# Side-chain replacements in a minibinder against HybG

The site on HybG, a bacterial hydrogenase maturation factor, posed a mixed chemical problem. Hydrophobic side chains from strands, loops and a helix lay among charged groups and exposed backbone, and a 65-residue helical minibinder had to cover the greasy parts without burying polar groups unpaired.

Target sequence: MCLSIPSQVVQLHPEDNCVTVDTLGVQRRVSCMLLEEPLNIGDYVLLHIGFVMSKIDEEEAQASLESFRQMVALMPDQDILPC

Starting binder: SDDELYERGRAKYRRFAEENGLDVSDEEIDDMFSGFAKKYGMSREIMGKAFIASVEFLEEILAAQ

Folding the sequences together gives this model.
């Protein structure tokens, strides 16, 4: 399965064709070179393999973040045995 | 070289997957990257850099939770 990271745009860097995004409080500068539409601060996006691949609306973002939080919260606990 | 960055990215992804209970082979990772690189015309160097950065972002998110 490809890495898919839901993020929100918090800063634009048009000279470098990049944006800074935030996912669950962690920020990273990422390339927009594959995206064919403009981005604005506050927009939600999906990242694949380090690139902004698509813009998503707020409903899609909420669903994607919910799934992402569940994956993140559960992966470290998969090896915990019951008493 | 370009292949060194690709191989580092593949190894980093596989290690990340193993640490989180996912079983992926190098061949599955190569197939995924080959399709992506061919579709977008990207060099293996660019793919390796992007892949390393993506895994690093995921690791930072996990560490912050």

All structures and binding changes here were computed from predicted interfaces, and none was measured. Each step was made on the current lead, initially the starting binder.

## 1. I61L and A64Q

The predicted effect of I61L with A64Q was strongly detrimental. In binder helix 3, I61 had nestled against target T23, L24, V26 and F68, while A64 only grazed target V26. The variant could not be placed with confidence. Reshaping the well-packed isoleucine seemed the likelier cause, but the replacements were not tested separately.

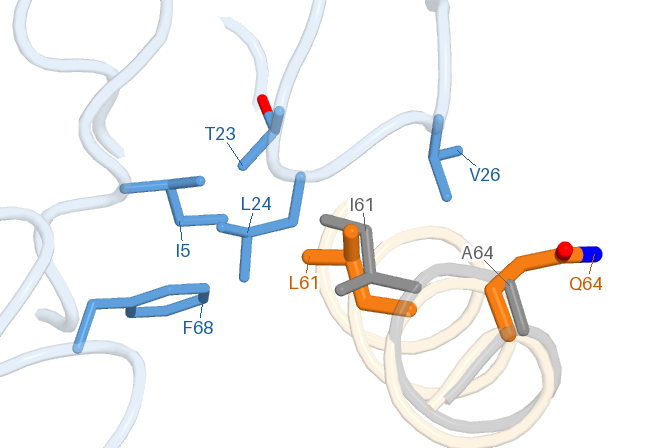
I61L and A64Q near target I5, T23, L24, V26 and F68, with old side chains gray, new ones orange and target residues blue. Dashes in these pictures mark polar contacts in a single prediction; the text follows the consensus of the predictions, so the two can differ.

## 2. F33L and E60L

The F33L and E60L variant performed on par with the current lead in the model, and was not kept. In helix 2, leucine met target I49 as phenylalanine had. In helix 3, L60 traded a salt bridge with target R28 for packing against target V26, and binder M42 picked up target M33. The added packing may have offset the lost charge pair.

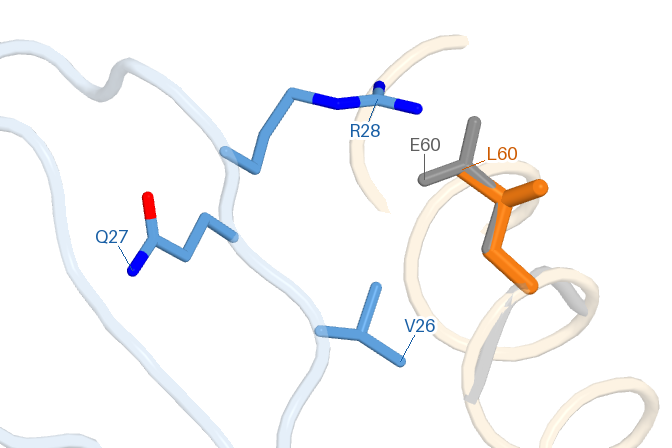
E60L beside target V26, Q27 and R28.

## 3. L22K

The model estimated that L22K left binding essentially unchanged, so the lead stood. This loop leucine had only brushed target M75, and lysine found no steady partner. Binder Y13 also lost its hydrogen bond to the backbone of target M1, at no evident cost.

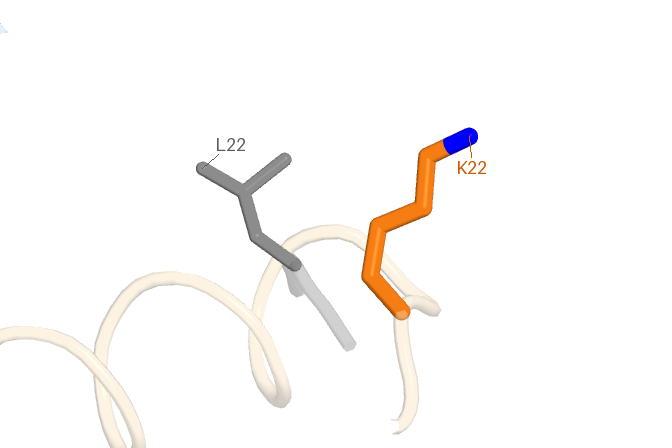
L22K with the old binder overlaid on the new pose, and no target residue near enough to draw.

## 4. S54E

With S54E in place, the binder was expected to bind about as well as before, and the replacement was dropped. The helix 3 glutamate kept serine's contact with target I49 and added a hydrogen bond to its backbone. Binder V24 gained target M1, while binder Y13 lost target L3. The cost of desolvating a carboxylate may have cancelled the new bond.

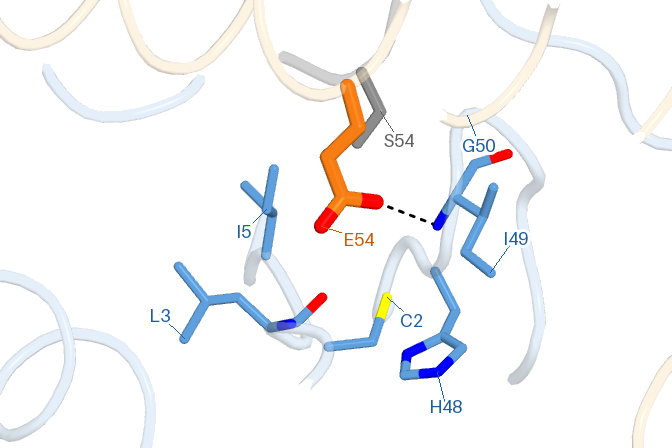
S54E among target C2, L3, I5, H48, I49 and G50.

## 5. F57R

Judged against the current lead, F57R conferred much weaker predicted binding. From helix 3, F57 had lain against target I5, V21, T23, V26, R28 and L47, and with arginine no reliable pose emerged. A positive charge probably suited neither this largely nonpolar surface nor the neighboring target R28.

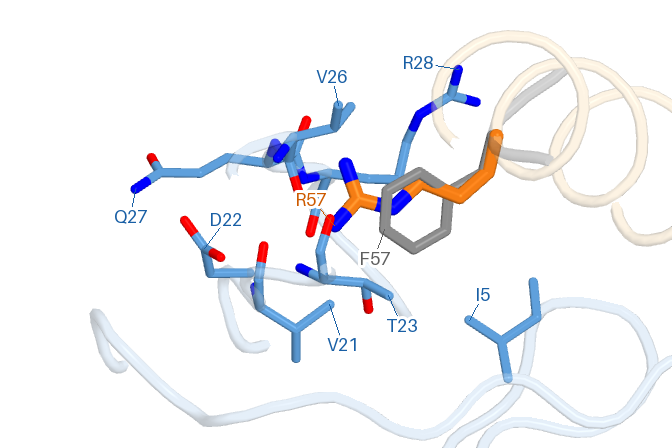
F57R overlaid on the earlier pose, near target I5, V21, T23, V26 and R28.

## 6. F57V

Applied to the current lead, F57V strongly disfavored binding in the model. Valine preserved hydrophobicity, yet the binder's placement again became uncertain. Being nonpolar was apparently not enough, since a short side chain could hardly span the strand surface that the ring had covered.

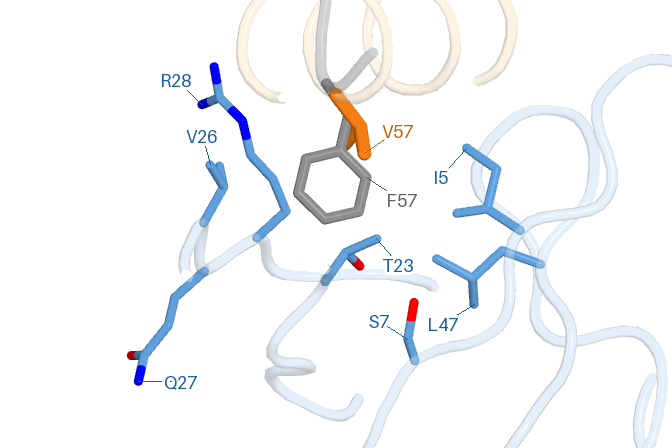
F57V facing target I5, T23, V26, R28 and L47.

## 7. E60Y

The computed effect of E60Y was severely detrimental. Tyrosine removed the carboxylate that paired with target R28, and no dependable complex was predicted. Because leucine had been tolerated here alongside F33L, charge loss alone seemed an incomplete explanation, and the ring's bulk may have contributed.

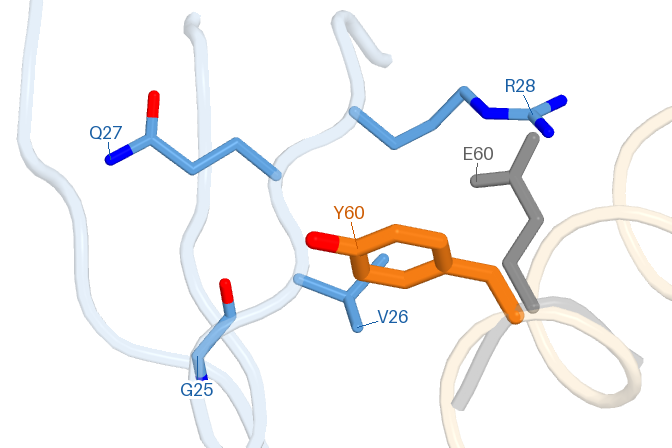
E60Y overlaid on the earlier pose, beside target G25, V26, Q27 and R28.

## 8. S54F and F57W

The S54F and F57W variant was predicted to perform far worse than the current lead. Binder S54 had rested against target I49, and F57 against the target's strands, but the variant had no trustworthy pose. Enlarging two side chains a helical turn apart plausibly overcrowded the interface, though neither could be blamed individually.

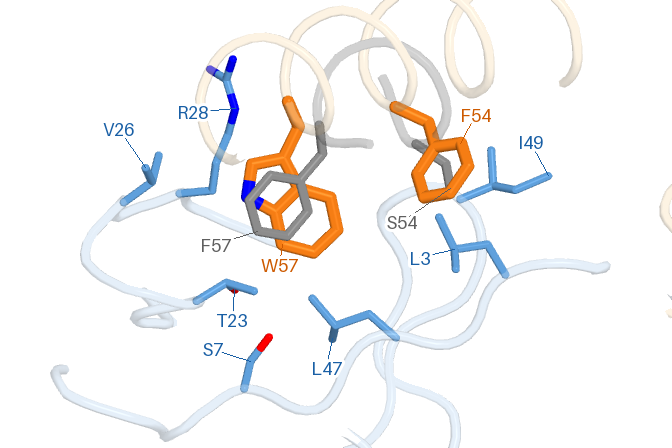
S54F and F57W near target L3, T23, V26, R28, L47 and I49.

## 9. L58M

The model estimated no real change in binding for L58M, which was not retained. In helix 3, methionine kept target L3 and F68 but exchanged target I5 for M75, while binder Y13 lost target L3. A flexible nonpolar chain of similar size apparently just redistributed the packing.

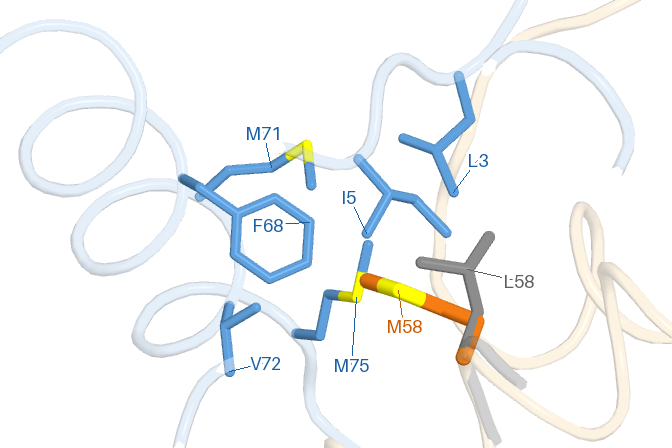
L58M among target L3, I5, F68, M71, V72 and M75.

## 10. A11N

With A11N in place, predicted binding stayed about the same, as did the lead. Neither alanine nor asparagine engaged the target steadily from this helix 1 position, and binder Y13 again gave up target L3 without apparent penalty.

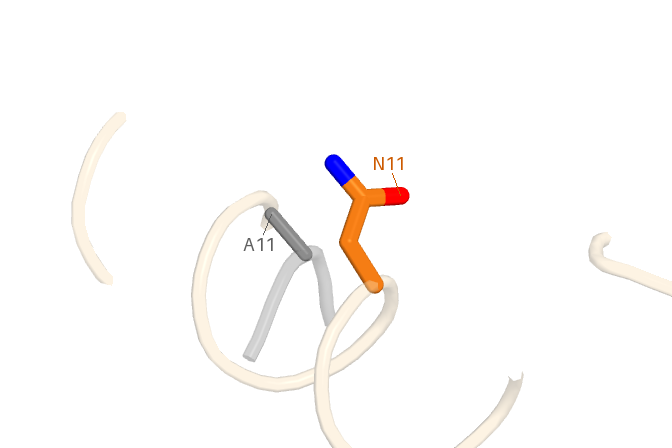
A11N, with no target residue within drawing distance.

## 11. E27Q

Judged against the current lead, E27Q conferred no appreciable change in modelled binding and was set aside. This helix 2 position had no lasting target contact, charged or neutral. Binder F36 gained packing against target H48, without evident benefit.

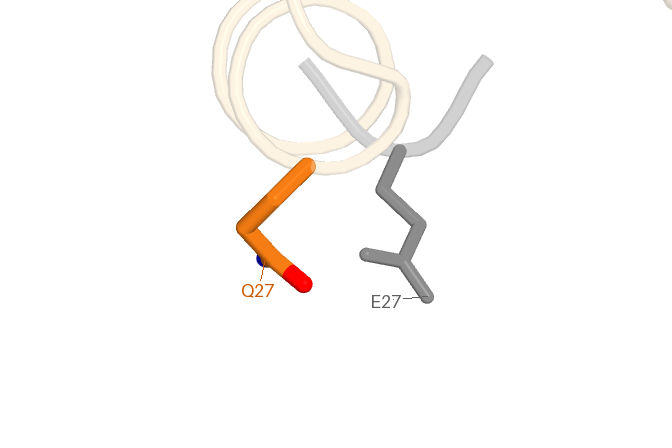
E27Q, with no target residue close enough to show.

## 12. L62P

Applied to the current lead, L62P was predicted to disfavor binding heavily. Leucine had packed against target V72, and the proline variant could not be positioned reliably. Proline lacks the amide hydrogen used in helical bonding, so it probably disturbed the end of helix 3 as well as removing that packing.

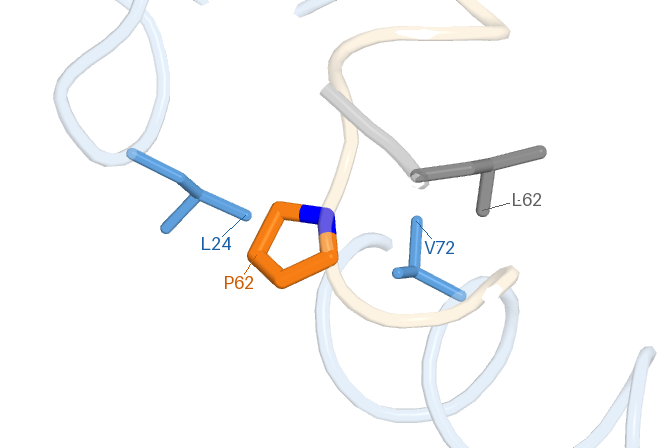
L62P overlaid on the earlier pose, near target L24 and V72.

## 13. A53N

The predicted effect of A53N was favorable, and the variant became the current lead. In helix 3, alanine had hydrogen-bonded to target R28 through its backbone. Asparagine both bonded to and packed against R28, and also hydrogen-bonded to the backbone of target R29. An amide, able to donate and accept, seemed well suited to this polar stretch of strand, outweighing binder Q65's lost bond to the backbone of target L24.

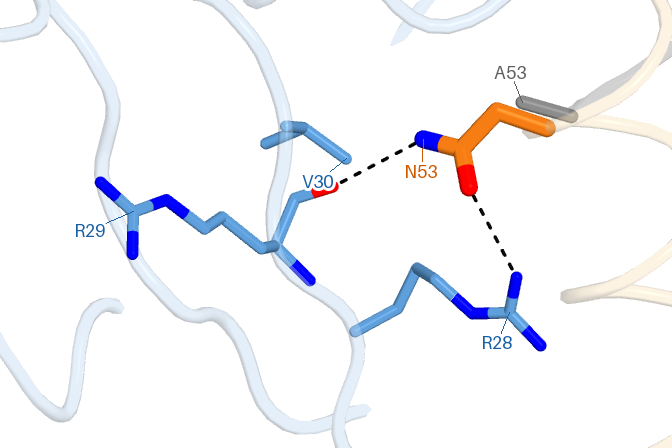
A53N beside target R28, R29 and V30.

## 14. Y40P and I46V

The Y40P and I46V variant outperformed the current lead in the model, and both replacements were carried forward with A53N. The loop tyrosine had covered target L34 and M53, whereas proline scarcely reached target M33. In helix 3, valine kept isoleucine's contact with target F51.

Meanwhile, binder K39 gained packing against target L34 and a salt bridge with target E36. Proline may have reshaped the loop to present that lysine, but neither replacement was tested alone.

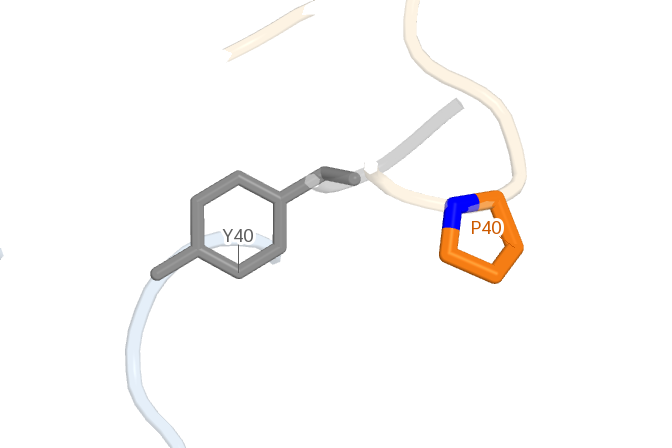
Y40P with the old binder overlaid on the new pose, and no target residue near enough to draw.

## 15. L22K

The model estimated that L22K, now made on the updated lead, greatly boosted binding, and it was kept. Here leucine had packed against target L3 and M75. Lysine instead hydrogen-bonded to the backbone of target P76 and Q78 and lay along D79 and L81 in the target's C-terminal tail. Binder Y13 joined in, contacting target L81 and C83 and bonding to the backbone of target P82. In exchange, Y13 left target C2, and binder M32 and S54 left target I49.

Lysine's ammonium group suits backbone carbonyls, and its aliphatic stem can still pack. Yet the same replacement had been neutral in step 3, so the intervening replacements presumably shifted the interface enough to bring the tail within reach.

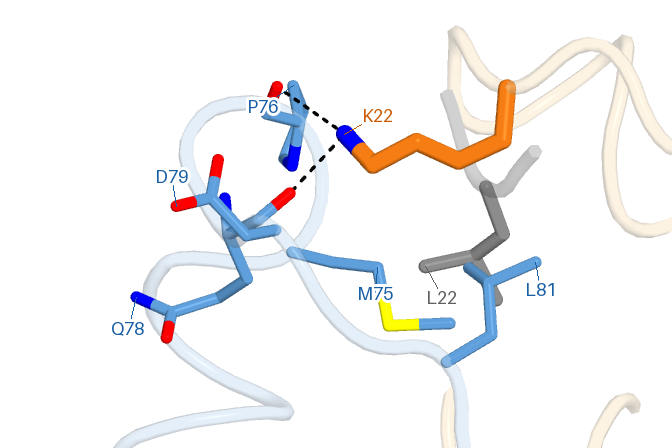
L22K with the old binder overlaid on the new pose, near target M75, P76, Q78, D79 and L81.

## 16. E60I

With E60I in place, the binder was expected to bind far worse, so glutamate stayed. Isoleucine swapped the salt bridge with target R28 for packing against target V26. Binder M32 and S54 regained target I49, but binder K22 lost its backbone bonds to target P76 and Q78, and binder Y13 lost target L81.

Leucine had made the same local trade in step 2, alongside F33L, without net harm. The difference may have lain in isoleucine's branching near the helix backbone, or in this lead's reliance on the tail contacts.

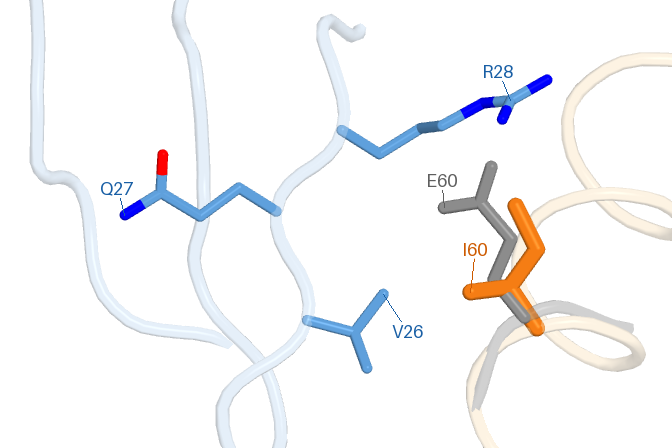
E60I beside target V26, Q27 and R28.

## What HybG wants from a binder

The best design was that of step 15, carrying L22K, Y40P, I46V and A53N. Its interface was confidently modelled, and its predicted binding was far better than the start's.

Final binder: SDDELYERGRAKYRRFAEENGKDVSDEEIDDMFSGFAKKPGMSREVMGKAFINSVEFLEEILAAQ

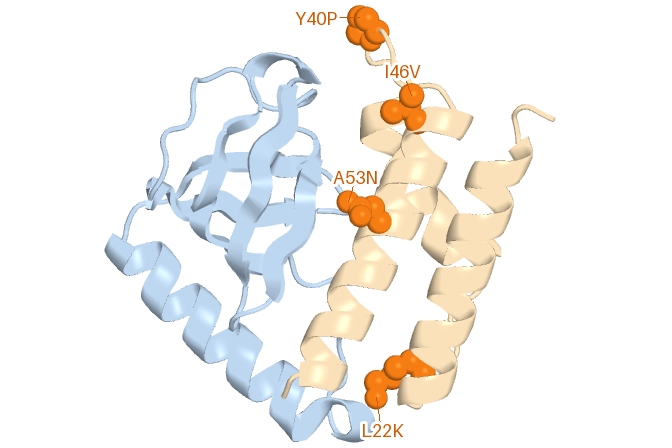
The final complex, with the target pale blue, the binder pale orange and the side chains that differ from the start as orange spheres.

The predictions favored a closely fitted hydrophobic face on binder helix 3: phenylalanine at 57 across the target's strands, isoleucine at 61 against target T23, V26 and F68, and leucine at 62 against target V72 and M75. Position 58 accepted leucine or methionine. Binder F33, F36, M42 and V46 covered the adjoining patch around target L34, I49 and F51, with proline at 40 and valine at 46 favored as a pair.

Around that core, the predictions favored polar partners: asparagine at binder 53 for target R28 and the R29 backbone, with binder E56 and E60 pairing with the same R28. Once the other retained replacements were present, lysine at binder 22 was preferred, holding the target's tail together with binder Y13.

They argued against arginine or valine at 57, proline at 62, tyrosine or isoleucine at 60, enlarging 54 and 57 together, and combining I61L with A64Q. Replacements away from the interface offered no predicted gain, although one at its rim was worth revisiting after the surrounding design had changed.